Q: An aspartate on one helix of the target, a response regulatory domain-containing protein from Burkholderiales, sits among lysine, arginine and histidine side chains from a 74-residue minibinder.

The target sequence is: MALITFIVEDNKTIRDNLIPSLEDLANAAVAGIAETENEAIAWLETHRGEWHLAVVDLFLKQGSGLGVLAACRERGDQQRVVVLSNYATSEMKARCAALGADAVFDKSNDLDAFFEYCNADRPSQLAPL

The starting binder is: SRDRRIALRALREARRRLGLPKVKFKLRRVVKRRRKSFFVAKLSNGLQFGFKVTRDKKGRVDVRTHELPFILPQ

In silico complex, binder last:
Amino acid sequence: MALITFIVEDNKTIRDNLIPSLEDLANAAVAGIAETENEAIAWLETHRGEWHLAVVDLFLKQGSGLGVLAACRERGDQQRVVVLSNYATSEMKARCAALGADAVFDKSNDLDAFFEYCNADRPSQLAPL
Amino acid sequence: SRDRRIALRALREARRRLGLPKVKFKLRRVVKRRRKSFFVAKLSNGLQFGFKVTRDKKGRVDVRTHELPFILPQ
């Protein structure tokens, strides 16, 4: 069963590396990509309950990943929202947790933990959406 | 383990291609399944790689190397 994944990331070089690695190393199916806060919120509104994992960068050229976290705070039990960012300070991790993020990973230090998280066992009811 | 040795060989090859044969690294298995293992390596210069080691039913080994997202100055 593929991990239906939504990505919020505006850097093309990062997306070009992240998407294939998620597909191969996390058994992900990338169902959508957003480069701005508004684009991400629009996608989430039209795909409620239709994704397993949202991977959100905090620093976007337009808007903020914090706004994206706020927009998907209410979600299903099979849905997870994680932050993958360059600047995951302890203060920023606390803000993300307060907005309902399930985990926060630093791109420089935590990619092993990030891929481990993506592959972690889920409730046996990871059903087709 | 055998899959770890295969991943180490792939990492050595990746480092050689980049002209960095002696850069220090840490390699961690992040997934272990019946016929596949995933590894992540972080080099001391900040580069990171993912390796997928798979085996088919006949025991033939395939290795895929991924350059993981490099942190670009924003």

How do they meet?

A: All structures here are modelled, and each effect on binding is a prediction from those models, not a measurement. That aspartate is D24. The binder lays four strands and a loop across the target's helical residues from T13 to L25 and L111 to N119, and its loop at K107 to N109.

Q: What does I to Y at position 71 of the binder do?

A: Predicted affinity is lower. In the binder's loop, I71 rests against the target's N86 and S108. Tyrosine keeps only N86, so its ring may fit less well.

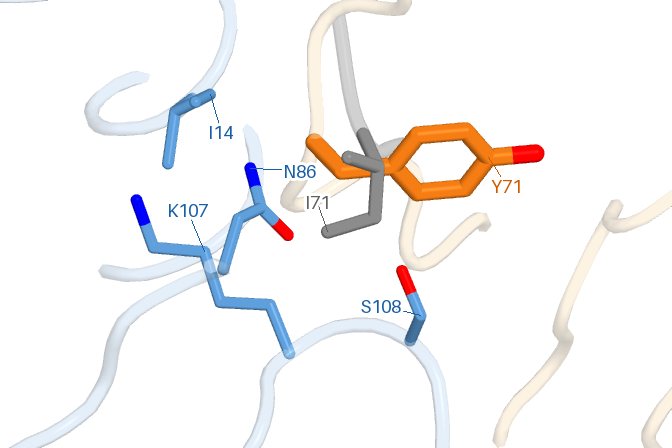
I to Y at position 71, with the old side chain gray, the new one orange, and target residues I14, N86, K107 and S108 blue. Here and below, any dashes link polar atoms that lie close in one sampled model; a bond that most other predictions lack is treated as absent in the text.

Q: And H to M at position 66?

A: Predicted affinity is far lower. On the fourth strand, H66 lies against the target's S21, D24 and L25 and hydrogen-bonds to D24. The variant cannot be placed reliably, perhaps because methionine cannot supply that bond.

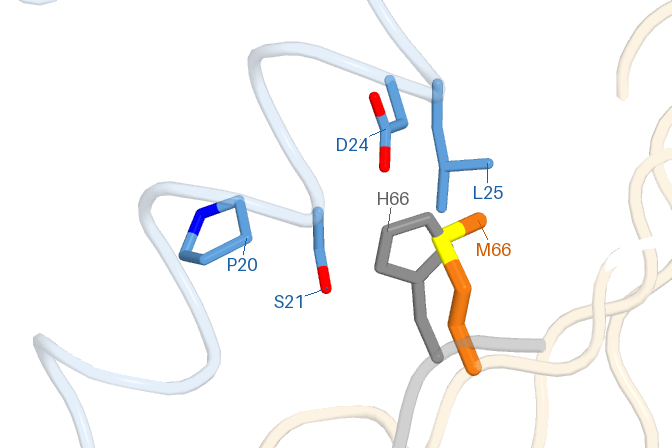
H to M at position 66, beside target residues S21, D24 and L25.

Q: What about V to Y at position 30 with L to V at position 68?

A: The pair gives much lower predicted affinity. V30, on the first strand, touches the target's D112 and E116, while loop residue L68 covers its hydrophobic L111 and F115. No dependable complex emerges, and neither substitution can be singled out.

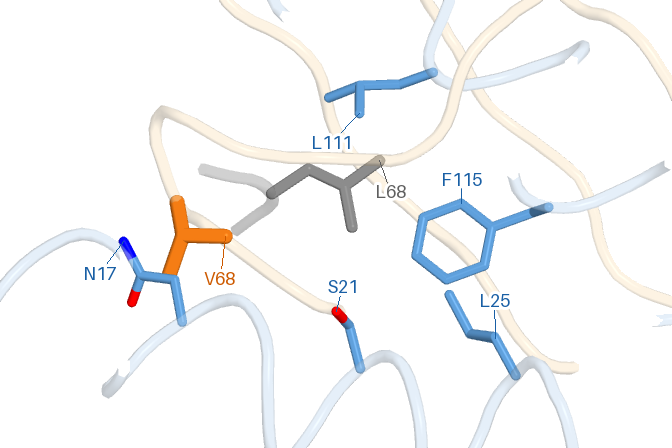
L to V at position 68, laid onto the earlier pose near target residues L111 and F115.

Q: K to V at position 52, together with H to F at position 66?

A: Predicted affinity is far lower. K52, on the third strand, forms a salt bridge with the target's D24. Neither new side chain can offer that carboxylate a charge or hydrogen bond, which may be why the binding arrangement becomes uncertain.

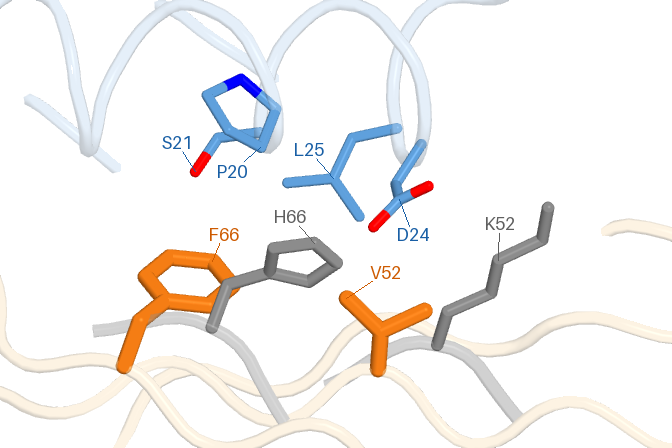
K to V at position 52 and H to F at position 66, near target residues D24 and L25.

Q: How does G to E at position 50 fare?

A: Its predicted affinity is much lower. G50, on the third strand, just grazes the target's L25. The variant has no trustworthy placement; a charged side chain plausibly lacks room beside this hydrophobic surface.

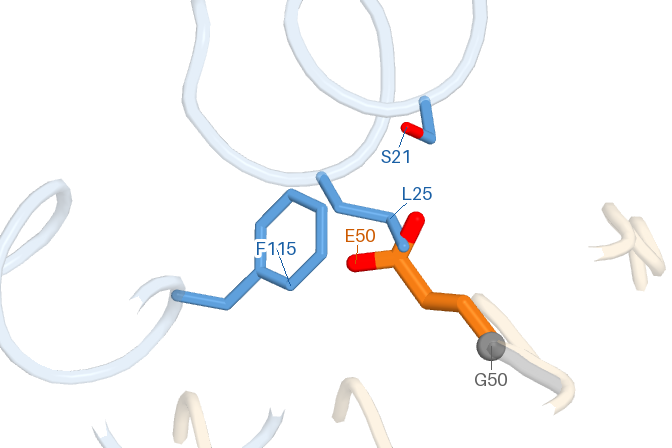
G to E at position 50, laid onto the earlier pose near target residues S21, L25 and F115.

Q: And E to P at position 67 with L to S at position 72?

A: Predicted affinity is higher, and both enter the best design so far. Position 67, on the fourth strand, brushes the target's N17 either way. In the loop, serine gives up leucine's faint contact with the target's N11 and N86. These contacts explain neither the gain nor which substitution brings it.

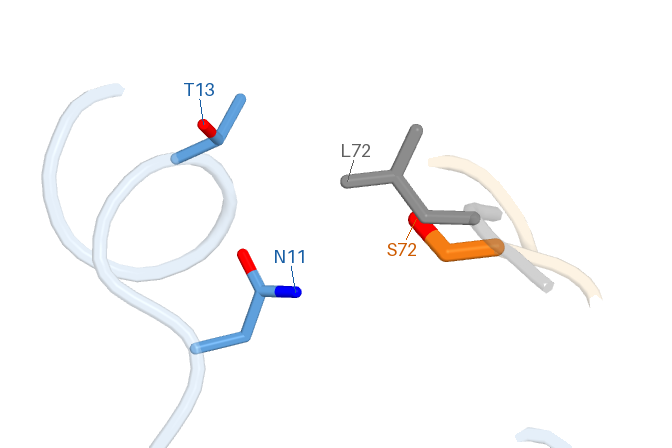
L to S at position 72, with target residues N11 and T13.

Q: What follows from L to W at position 68?

A: Predicted affinity is far lower than for the best design so far. Leucine fits against the target's L111 and F115, whereas tryptophan yields no reliable complex. Its double ring is probably too bulky.

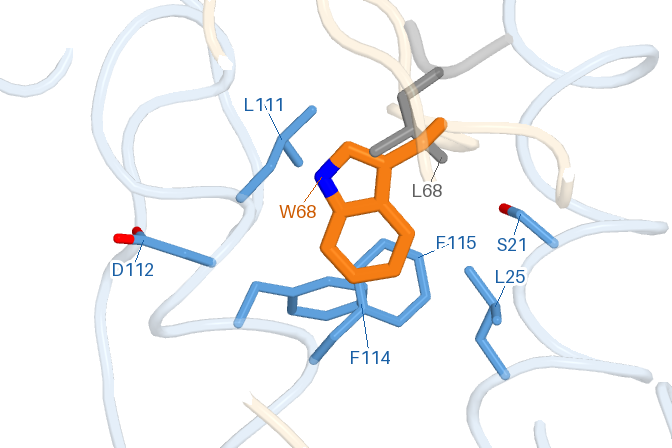
L to W at position 68, laid onto the earlier pose near target residues L25, L111 and F115.

Q: R to Y at position 64?

A: This makes predicted affinity much lower. The fourth strand's R64 forms a salt bridge with the target's D24, which tyrosine hardly reaches. The binder's P69 also loses the target's I14. Charge pairing appears important here.

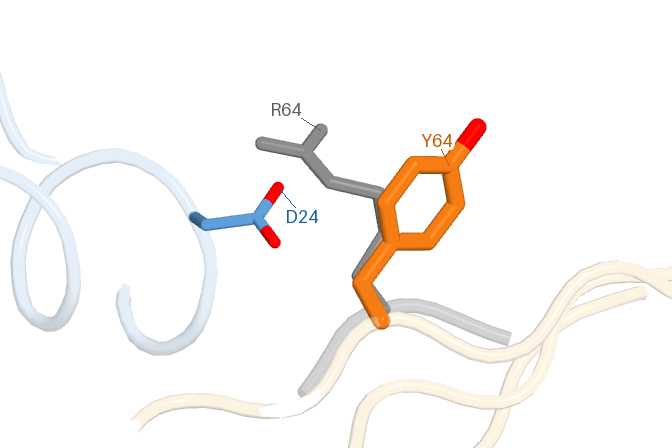
R to Y at position 64, beside target residue D24.

Q: What about V to K at position 30?

A: Predicted affinity is far lower. Valine sits against the target's D112 and E116, so lysine might seem a natural partner, yet the variant finds no convincing placement. The position may need a compact, strand-favoring side chain more than a charge.

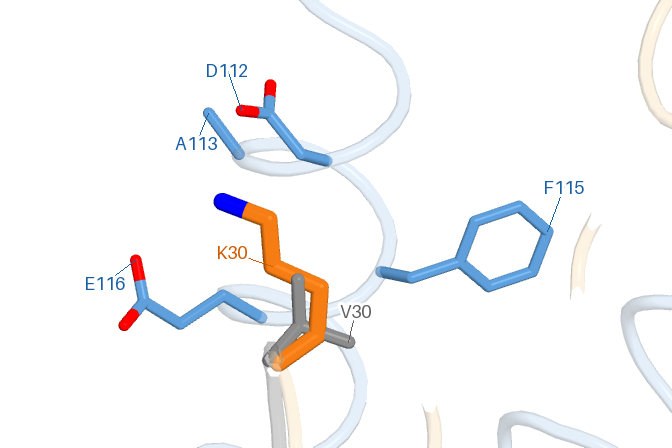
V to K at position 30, laid onto the earlier pose near target residues D112, F115 and E116.

Q: And K to Y at position 42 with Q to K at position 48?

A: Predicted affinity is about the same, so neither is kept. On the second strand, K42 hydrogen-bonds to the target's S108 backbone and N109; tyrosine instead bonds to D112 and the backbone of N109, L111 and D112. On the third strand, K48 gives up glutamine's bond to the target's K107 backbone, keeping L111 and adding S108.

Elsewhere, binder V30 gains target F115, but binder R28 loses its salt bridge to target E116, and binder I71 loses its packing against target N86. Gains and losses may cancel.

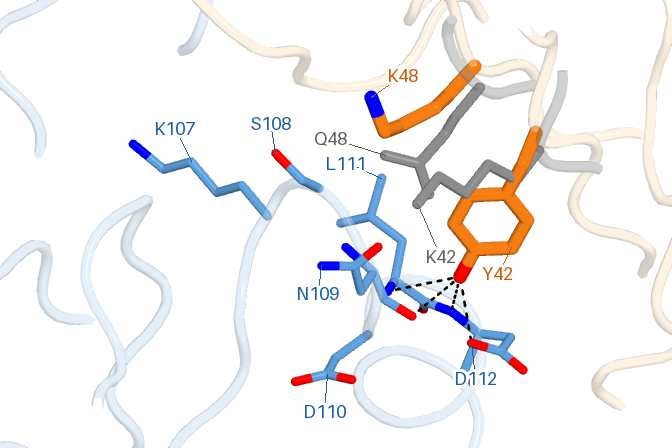
K to Y at position 42 and Q to K at position 48, along target residues K107 to D112.

Q: How about F to I at position 38?

A: Predicted affinity is much higher, and the substitution is carried forward. On the second strand, F38 touches the target's L25 and N119. Isoleucine keeps only L25, and binder I71 loosens from target N86. Lost contacts do not explain the gain, though a smaller, beta-branched residue may suit the strand.

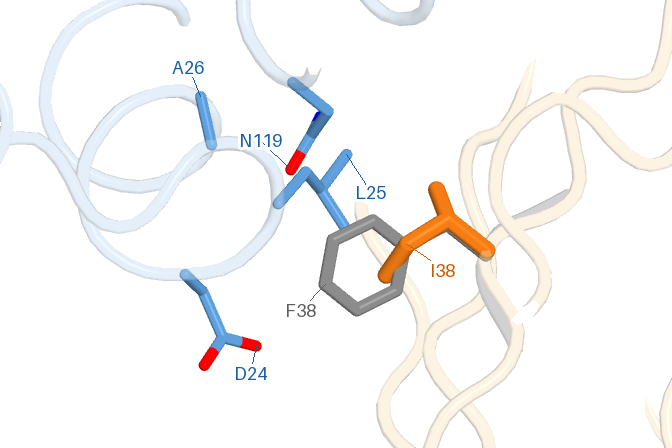
F to I at position 38, near target residues L25 and N119.

Q: P to N at position 73?

A: Predicted affinity is essentially unchanged, and proline stays. This loop position trades a glancing contact with the target's N11 for one with Y87, suggesting it contributes little.

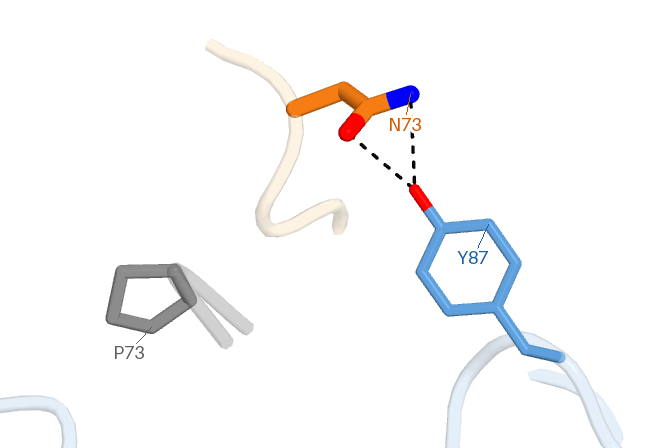
P to N at position 73 near target residue Y87, with the old binder laid onto the new pose.

Q: What does F to V at position 70 do?

A: It leaves predicted affinity about level and is not kept. In the loop, F70 nestles among the target's I14, N17, L18, K107 and L111, while valine only skims I14. The contacts do not explain why so much packing seems dispensable.

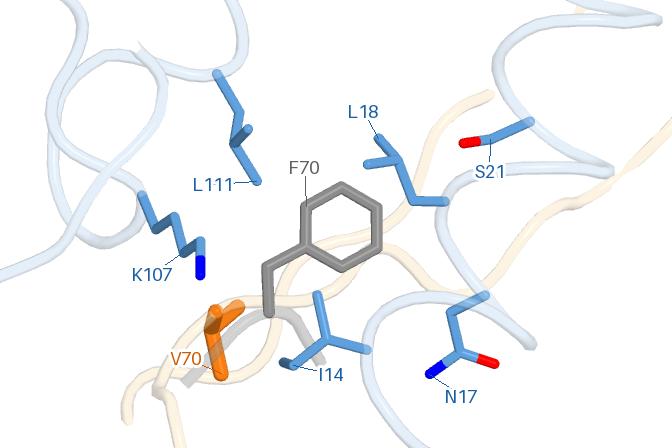
F to V at position 70, among target residues I14, N17, L18, K107 and L111.

Q: And I to W at position 38 with R to E at position 64?

A: Predicted affinity is far lower. I38 meets the target's L25 and R64 pairs with its D24; after the changes, the binder's placement is unresolved. Tryptophan may crowd the leucine and glutamate may repel the aspartate, but their effects cannot be separated.

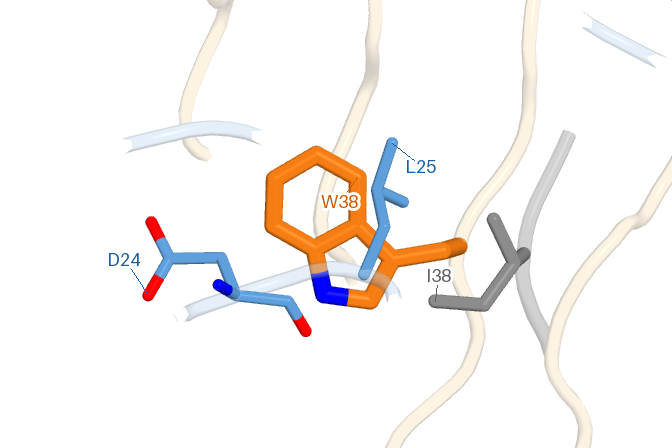
I to W at position 38, beside target residues D24 and L25.

Q: What about I to N at position 71?

A: Higher predicted affinity makes this the best design so far. By now I71 only brushes the target's I14 and N86, whereas asparagine settles against K107 and S108. A small polar side chain may better suit that polar loop, consistent with bulky tyrosine's poorer showing.

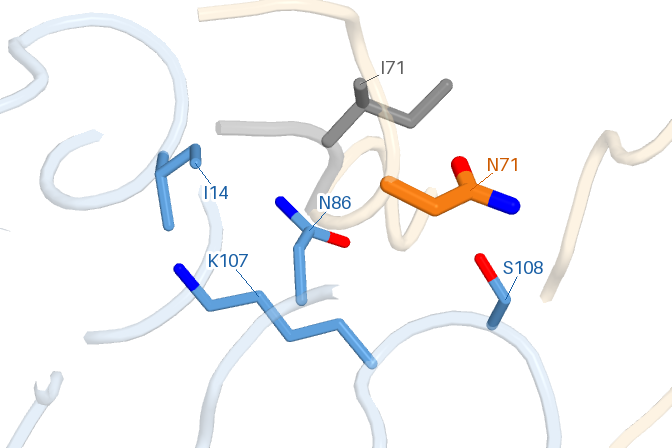
I to N at position 71, near target residues I14, N86, K107 and S108.

Q: K to T at position 42?

A: Predicted affinity is much lower. Lysine's hydrogen bonds to the target's S108 backbone and N109 disappear, and threonine makes no lasting contact, although binder V40 gains target F115. Reach probably matters, since tyrosine also finds partners from here.

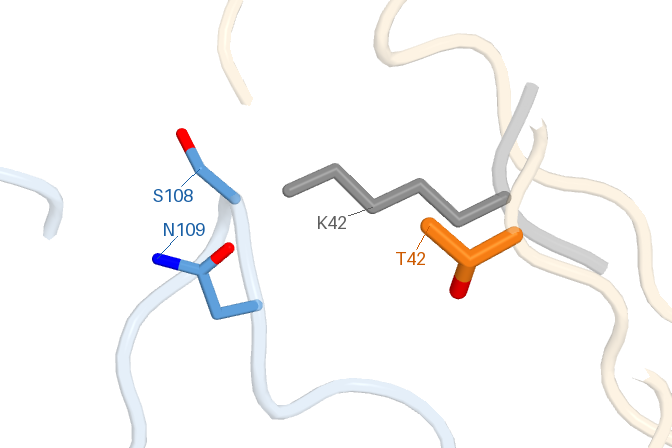
K to T at position 42, beside target residues S108 and N109.

Q: And G to V at position 50 with F to V at position 70?

A: Together they give far lower predicted affinity. V50 presses on the target's L25 and F115, where glycine merely grazes L25. V70 retains only target K107 from phenylalanine's packing and adds a backbone hydrogen bond to N86. The binder's K52 and L68 gain contacts, while its V30, V40 and N71 lose some.

Valine at 70 alone is neutral in an earlier design, so the likelier cause is bulk at 50 shifting the interface.

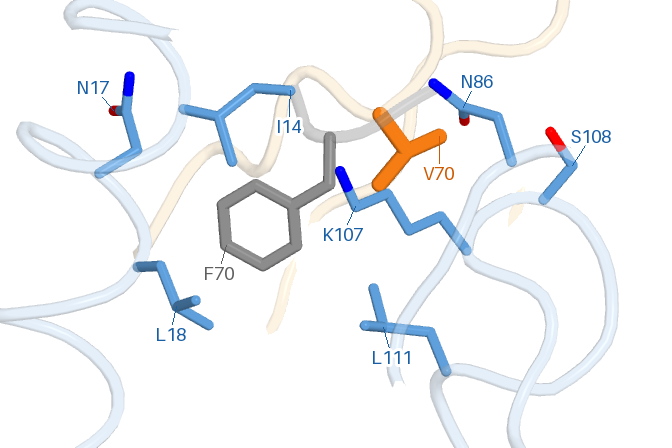
F to V at position 70, with target residues I14, N86, K107 and L111.

Q: Which design is best overall?

A: It combines F to I at position 38, E to P at position 67, I to N at position 71 and L to S at position 72. Its predicted affinity is far higher than the starting binder's, and its interface is modelled with confidence.

Its sequence is: SRDRRIALRALREARRRLGLPKVKFKLRRVVKRRRKSIFVAKLSNGLQFGFKVTRDKKGRVDVRTHPLPFNSPQ

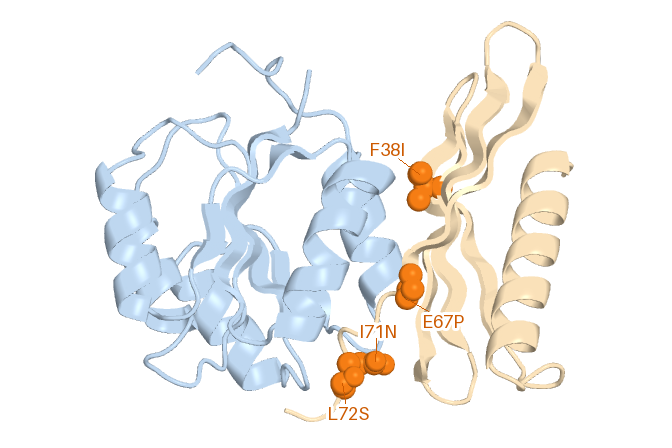
The final complex, with the target pale blue, the binder pale orange, and side chains that differ from the start as orange spheres.

Q: What does this target want from a binder?

A: The predictions favor positive charges and hydrogen-bond donors around the target's D24, supplied by the binder's K52, R64 and H66. They favor modest hydrophobic side chains on the helices: I38 against target L25, L68 against target L111 and F115, and V30 beside target D112 and E116. The target's K107 to N109 loop suits a long hydrogen-bonding residue at binder position 42 and a small polar one at 71. The binder's P67 and S72 are favored as a pair, while 70 and 73 tolerate the single changes tried.

The predictions argue against replacing glycine at 50, putting tryptophan at 68, large rings at 38 or lysine at 30, shortening 42, and depriving the target's D24 of its partners.